# Nanobody design against Coenzyme PQQ synthesis D

The target was Coenzyme PQQ synthesis D from Thermoanaerobacter, possibly a single domain of it. The site spanned helices, strands and loops, mixing hydrophobic and charged side chains.

Target sequence: MEYQIKKDVFIRHEKDLPGENVFIFGGSTEQMYQASKEVYEVIEGIKKGMTIEEIVTELSKVYTNSSEQEIFSGVQEVIKFLIEAGVVETK

Starting nanobody: QVQLVESGGGLVQAGGSLRLSCAASGSKISIYSAGWYRQAPGKQRELVAAIYAFGSIDYADSVKGRFTLSRDNAKNTVYLQMNSLKPEDTAVYYCNVNDFRDYWGQGTQVTVSS

This is the structural model for those sequences.
């Protein structure tokens, strides 16, 4: 299953702000969401056309305090929420 | 709905320790972000520590080396171990869980006496 970011979704990563510094606007719900850098990294993987498995592999190289299984579960839940929020859709 | 149950605040002498706990229902803290903010009288709320979806942790510079954030995924609980407490750590501490919607605890008072 492949995913893509829906049209008219705007994502800003405010790198100079601490904490939840990713802001997501638009999509079918037209809500504003605030998220962490990890969610931004999942979104960037989707924009690059990466599969979930590829995203998990890259994140496992960075987030060594979590098992690959924990990262996989987290990526699945993030994508599930992004679909519910109207930010991400299946191709 | 997410419900947050905070515990562990109180009065402690400088140099002492406290452990704050925040148990979440309705959201998995291992998948989203969870952590602690604090607000002292007359100041803006500030980040103390947060753990993110894939296990990275941010600490405020003022607490690095003294405070430790951890989580227990089985209990869906995040903990803040506060050591070497100083009077300037006195504040209301708020648990925060973000599953793209912010959820806040009611706050627990931490008072550090000299």
């Amino acid at each position: 299953m492949e995913y893509q970011i829906k049209k008219d979704v705007f994502i800003r990563h405010e790198k100079d702000l601490p904490g939840e510094n990713v802001f997501i606007f638009g999509g079918s719900t037209e809500q504003m969401y605030q998220a962490s850098k990890e969610v931004y990294e999942v979104i960037e993987g989707i924009k690059k056309g990466m599969t979930i498995e590829e995203i998990v592999t890259e994140l496992s190289k960075v987030y060594t305090n979590s098992s690959e299984q924990e990262i996989f579960s987290g990526v699945q839940e993030v994508i599930k929420f992004l679909i519910e929020a109207g930010v991400v859709e299946t191709k | 709905q997410v419900q947050l149950v905070e515990s562990g605040g109180g009065l402690v002498q400088a140099g002492g320790s406290l452990r704050l706990s925040c148990a979440a229902s309705g959201s998995k803290i291992s998948i989203y972000s969870a952590g602690w903010y604090r607000q002292a009288p007359g100041k803006q709320r500030e980040l103390v520590a947060a753990i993110y979806a894939f296990g990275s942790i941010d600490y405020a510079d003022s607490v690095k080396g003294r405070f430790t954030l951890s989580r227990d995924n089985a209990k869906n609980t995040v903990y803040l171990q506060m050591n070497s407490l100083k009077p300037e750590d006195t504040a209301v501490y708020y648990c925060n869980v973000n599953d793209f919607r912010d959820y806040w605890g009611q706050g627990t008072q931490v008072t550090v006496s000299s």

Residues are numbered sequentially along each chain, not by an antibody scheme. All structures and effects on binding were computed, and none was tested experimentally.

At the start, binder Phe54 in CDR2 lay against target Glu38, Leu59, Tyr63, Ile71, Gly74 and Val75. Binder Phe100 in CDR3 rested on target Tyr33, Ala35, Val39 and Phe81. Every mutation below was made in the binder.

## 1. Tyr32→Leu/Ala53→Leu

Tyr32→Leu in CDR1 and Ala53→Leu in CDR2 were together predicted to boost binding greatly, and this design became the current lead. Tyr32 had only grazed target Glu77 and Phe81, whereas leucine settled against Ala35 and Val39. Ala53 had no steady partner, while Leu53 reached target Glu38. Better nonpolar packing probably helped, though neither mutation was tested alone.

Binder Ser33 and Asn98 lost target Glu20. Meanwhile, binder Leu47 met target Pro18, and the binder backbone at Gly55 and Phe100 hydrogen-bonded to target Asn65 and Gln34, respectively.

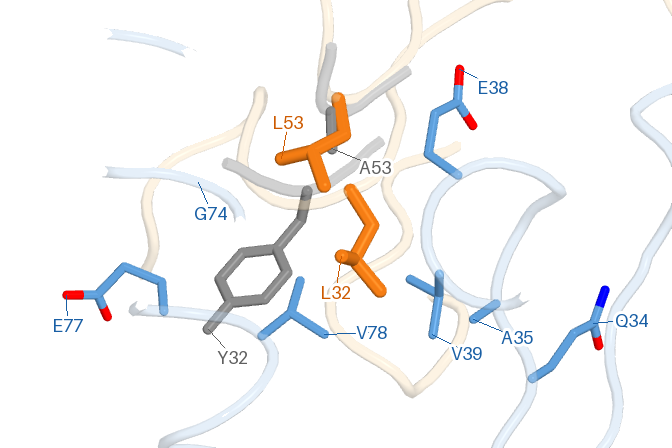
Tyr32→Leu/Ala53→Leu near target Ala35, Glu38 and Val39, with old side chains gray, new ones orange and target residues blue. The close-ups each come from a single predicted structure, whose polar contacts are dashed; the text counts only contacts that most of the models share.

## 2. Leu53→Arg/Arg101→Val

Leu53→Arg with Arg101→Val in CDR3 scored far below the current lead. Arg53 kept contact with target Glu38, reached Val78 and formed a salt bridge with Glu77. Val101 exchanged arginine's hydrogen bond to target Gln31 for a backbone bond with Gln34. Binder Leu47 lost target Pro18, and binder Tyr52 lost Gly19 and Ser36. These losses may have outweighed the salt bridge.

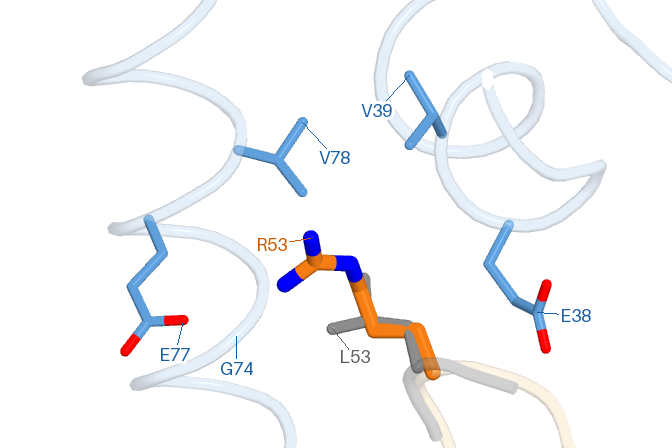
Leu53→Arg with target Glu38, Glu77 and Val78.

## 3. Leu53→Pro/Asn98→Thr

The calculation strongly disfavored Leu53→Pro combined with Asn98→Thr in CDR3. Proline still touched target Glu38, but threonine lost asparagine's hydrogen bond to the target's Gln34 backbone. The binder shifted, giving up the same Leu47 and Tyr52 contacts as in design 2. Either proline's backbone restriction or the missing bond could have been responsible.

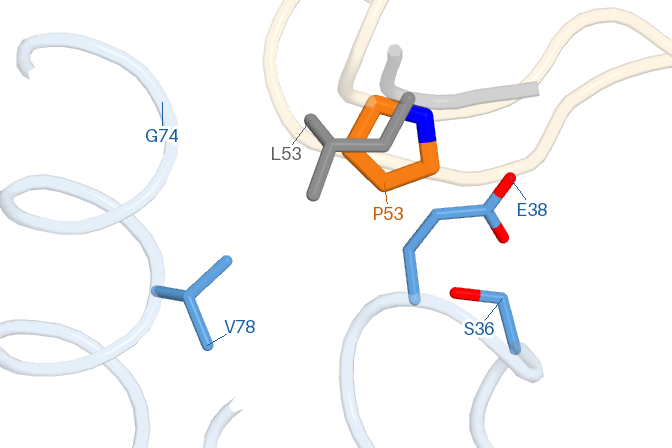
Leu53→Pro with target Ser36, Glu38 and Val78.

## 4. Tyr52→His/Asp58→Asn

Tyr52→His and Asp58→Asn, both in CDR2, were predicted to diminish binding. Tyrosine had covered target Gly19, Ser36 and Glu38, while the smaller histidine only brushed Glu38. Position 58 lost its faint contact with target Gly19, and binder Gly55 lost its bond to Asn65. Reduced ring coverage was a plausible cause, though the mutations were not separated.

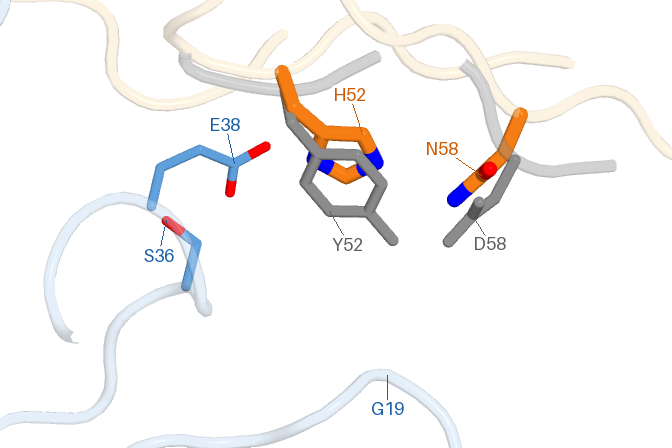
Tyr52→His/Asp58→Asn with target Gly19, Ser36 and Glu38.

## 5. Ser56→Leu

Ser56→Leu in CDR2 scored below the current lead. Serine had hydrogen-bonded to target Glu38. Leucine, which has no polar group to offer a carboxylate, merely skimmed target Lys37, Glu38 and Tyr63. The bond from binder Gly55 to target Asn65 also disappeared.

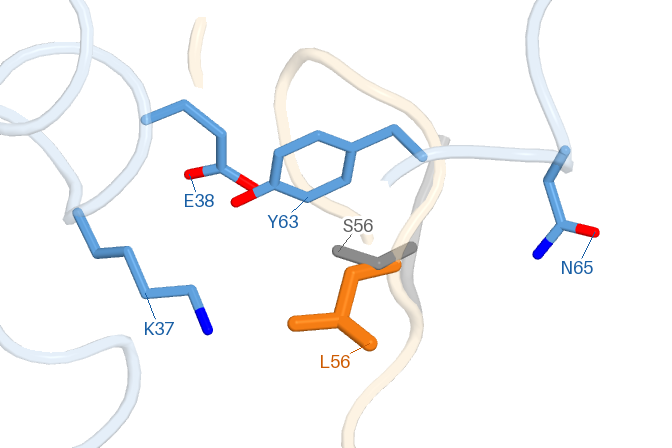
Ser56→Leu with target Lys37, Glu38 and Tyr63.

## 6. Asn98→Tyr

Asn98→Tyr was disfavored by the calculation. Tyrosine kept the hydrogen bond to the target's Gln34 backbone, added one to Ala35 and lay along Gln34 through Ser36. However, the binder moved, and its Leu47, Gly55 and Arg101 lost target Pro18, Asn65 and Gln31, respectively. The larger ring apparently gained local contact at the expense of the wider fit.

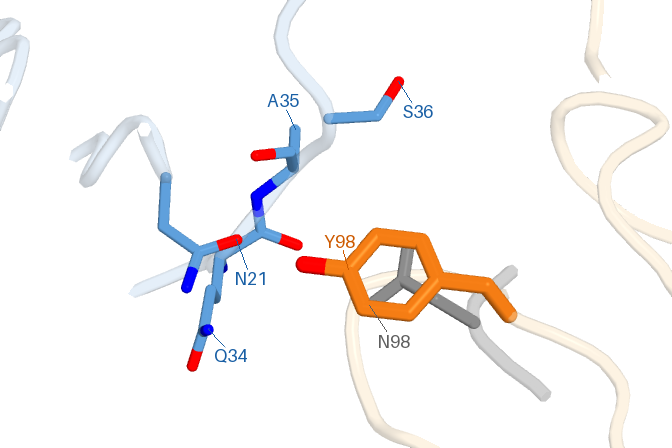
Asn98→Tyr with target Gln34, Ala35 and Ser36.

## 7. Phe54→Ser

Phe54→Ser was predicted to diminish binding sharply. Phenylalanine had nestled among target Glu38, Leu59, Tyr63, Ile71 and Gly74, with a backbone hydrogen bond to Ser66. The serine design could not be placed reliably on the target, suggesting that a small polar group left this largely hydrophobic pocket unfilled.

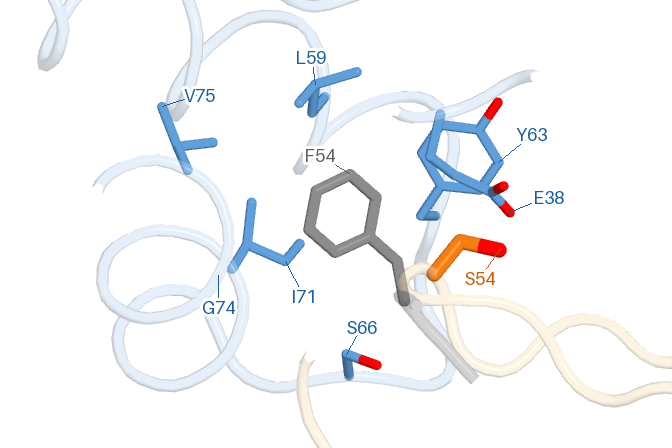
Phe54→Ser with target Leu59, Tyr63 and Ile71.

## 8. Asn98→Asp

With Asn98→Asp, the design scored below the current lead. Aspartate lost the bond to the target's Gln34 backbone and only grazed Asn21. The binder shifted, separating its Leu47 from target Pro18 and its Tyr52 from Gly19 and Ser36. Aspartate matches asparagine in size but cannot donate a side-chain hydrogen bond, which may explain the loss.

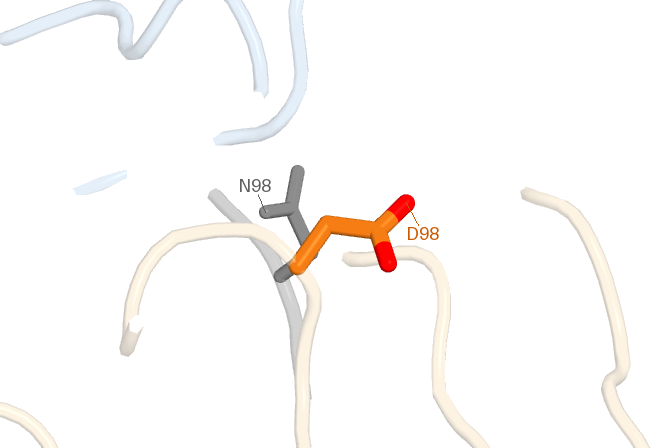
Asn98→Asp, with the old binder laid onto the new pose and no target residue close enough to draw.

## 9. Tyr52→Gln

Tyr52→Gln was strongly disfavored by the calculation. Glutamine held none of tyrosine's contacts with target Gly19, Ser36 and Glu38, and binder Leu47 and Gly55 lost their partners too. This single mutation suggested that the broad ring supported the surrounding interface in a way a flexible amide could not.

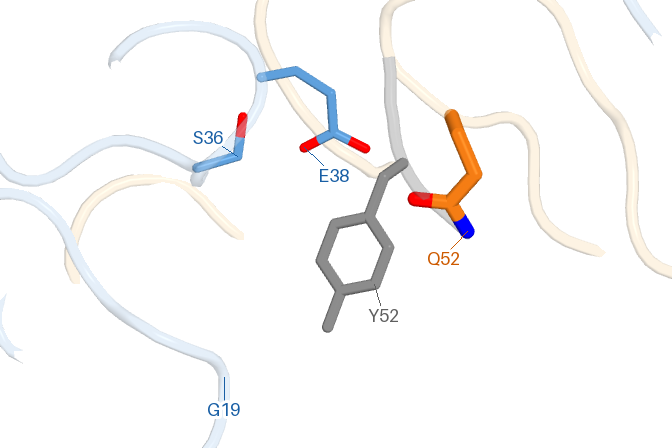
Tyr52→Gln with target Gly19, Ser36 and Glu38.

## 10. Ser56→Tyr

The calculation predicted that Ser56→Tyr would diminish binding. Despite its hydroxyl, tyrosine made only glancing contact with target Glu38 where serine had hydrogen-bonded, and binder Gly55 again lost target Asn65. As with leucine, bulk without a polar interaction seemed a poor trade.

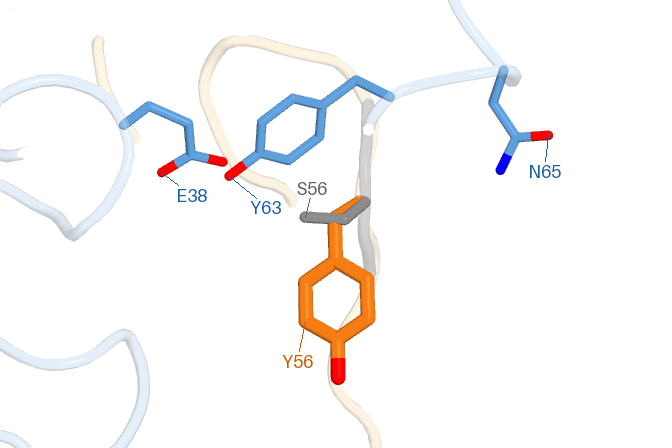
Ser56→Tyr with target Glu38, Tyr63 and Asn65.

## 11. Phe54→Thr

Phe54→Thr scored far below the current lead. No dependable binding pose emerged. Threonine's extra methyl group over serine was presumably too little to replace a ring against target Leu59, Tyr63 and Ile71.

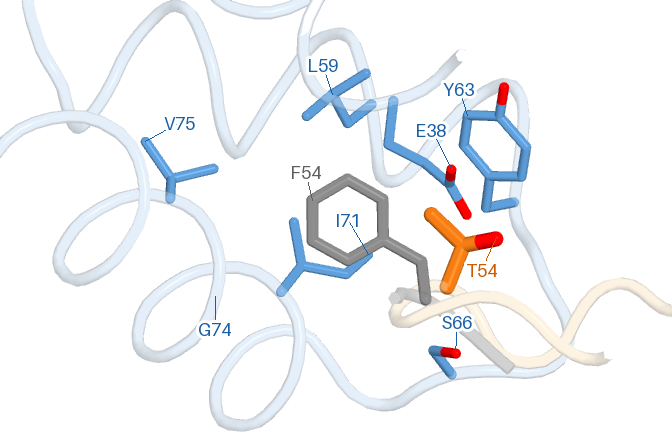
Phe54→Thr with target Leu59, Tyr63 and Ile71.

## 12. Asp58→Glu

Asp58→Glu was favored by the calculation and was carried forward in the current lead. Aspartate had scarcely reached target Gly19, whereas glutamate hydrogen-bonded to its backbone. With the charge unchanged, the extra methylene probably supplied the necessary reach.

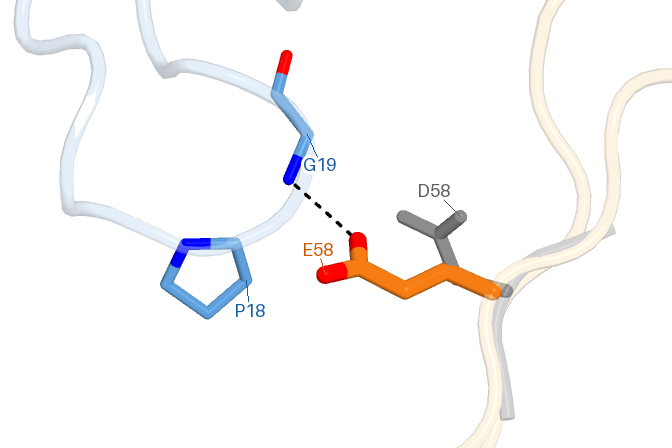
Asp58→Glu with target Pro18 and Gly19.

## 13. Phe54→Val

A large drop in binding was predicted for Phe54→Val. The pose was again too uncertain to interpret. Valine is nonpolar but short, so hydrophobicity alone seemed insufficient for the pocket lined by target Leu59, Tyr63 and Ile71.

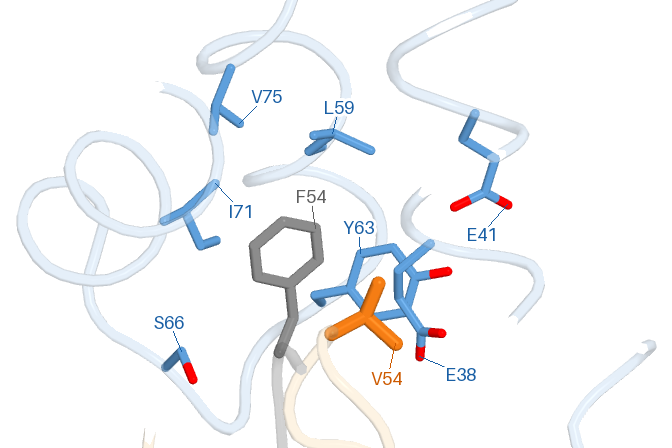
Phe54→Val, laid onto the earlier design's pose, with target Leu59, Tyr63 and Ile71.

## 14. Tyr52→Arg/Asp102→Tyr

Tyr52→Arg with Asp102→Tyr in CDR3 scored far below the current lead. Arg52 formed a salt bridge with target Glu38 but gave up tyrosine's contact with Ser36 and its hydrogen bond to the Gly19 backbone. Tyr102 lay against target Glu20 and Gln34, replacing aspartate's hydrogen bond to Gln34. The binder shifted, gaining contacts through Ser33 and Leu53 while its Leu47 and Glu58 released target Pro18 and Gly19. Losing that loop may have been costly, but neither mutation could be blamed alone.

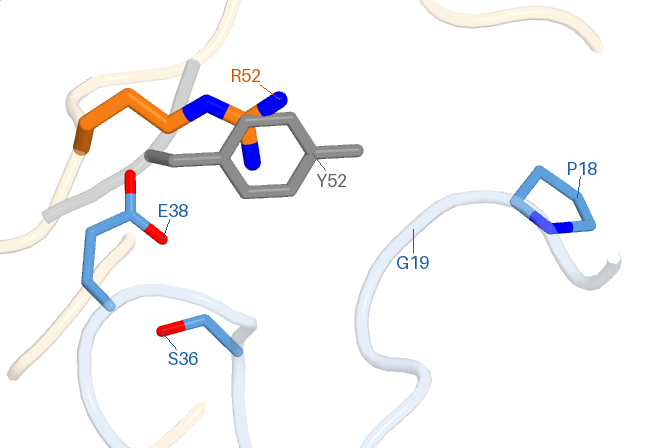
Tyr52→Arg with target Pro18, Gly19, Ser36 and Glu38.

## 15. Ser56→Arg

Ser56→Arg was predicted to boost binding, making this design the current lead. In the preceding lead, serine only lightly touched target Glu38, Tyr63 and Asn65. Arginine formed a salt bridge with Glu38, hydrogen-bonded to the Gly19 backbone and rested against Lys37. Binder Tyr52 lost target Glu38, while binder Arg101 gained target Tyr33. Unlike leucine or tyrosine, arginine combined reach with a charge complementary to Glu38, which apparently outweighed the nearby positive charge of Lys37.

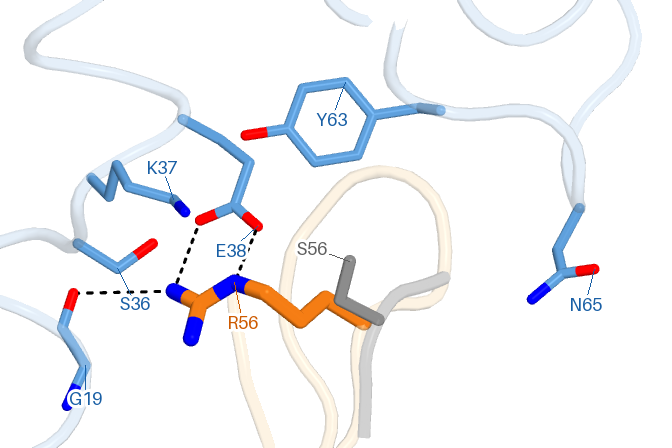
Ser56→Arg with target Gly19, Lys37 and Glu38.

## 16. Ile29→Phe

Ile29→Phe in CDR1 scored about level with the current lead and was not kept. Neither side chain made steady contact with the target, consistent with a position outside the interface.

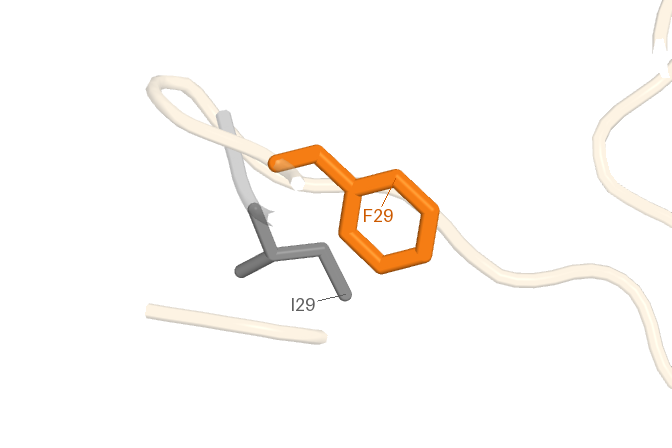
Ile29→Phe, with no target residue close enough to draw.

## The final design

Design 15 was the best overall, carrying Tyr32→Leu/Ala53→Leu/Ser56→Arg/Asp58→Glu. It scored far above the start, and its interface was predicted with confidence.

Final sequence: QVQLVESGGGLVQAGGSLRLSCAASGSKISILSAGWYRQAPGKQRELVAAIYLFGRIEYADSVKGRFTLSRDNAKNTVYLQMNSLKPEDTAVYYCNVNDFRDYWGQGTQVTVSS

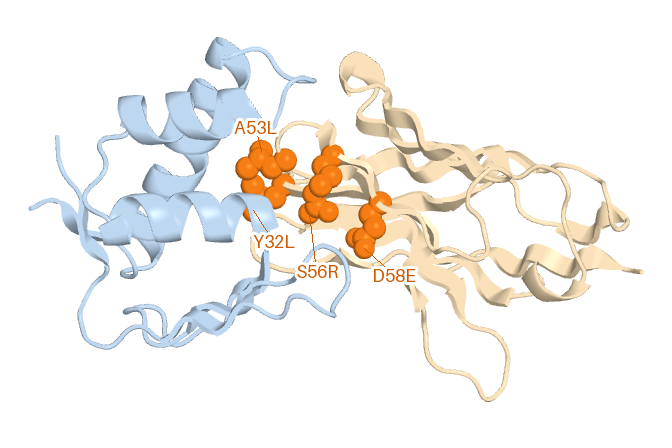
The final complex, with the target pale blue, the binder pale orange and side chains that differ from the start as orange spheres.

## What the predictions favor

The predictions favor a large hydrophobic ring at binder position 54, against target Leu59, Tyr63 and Ile71. Binder Phe100, never varied, covered another hydrophobic patch including target Ile24, Tyr33, Val39, Val78, Phe81 and Leu82. Leucines at binder positions 32 and 53 were favored as a pair, though only Leu53 kept a steady contact in the final model.

Around these, the predictions favor binder Tyr52, Arg56 and Glu58 converging on the target's Gly19 backbone, with Arg56 also pairing with Glu38 and framework Tyr37 and Leu47 covering target Pro18. In CDR3, they favor the compact amide of Asn98 against the target's Gln34 backbone, with binder Arg101 and Asp102 bonding to target Gln31 and Gln34.

The calculations argue against small residues at binder position 54, replacing Tyr52, uncharged bulk at 56, and acidic or bulky residues at 98. New salt bridges or extra local contacts did not rescue designs that lost their hold on the target's Pro18–Gly19 loop.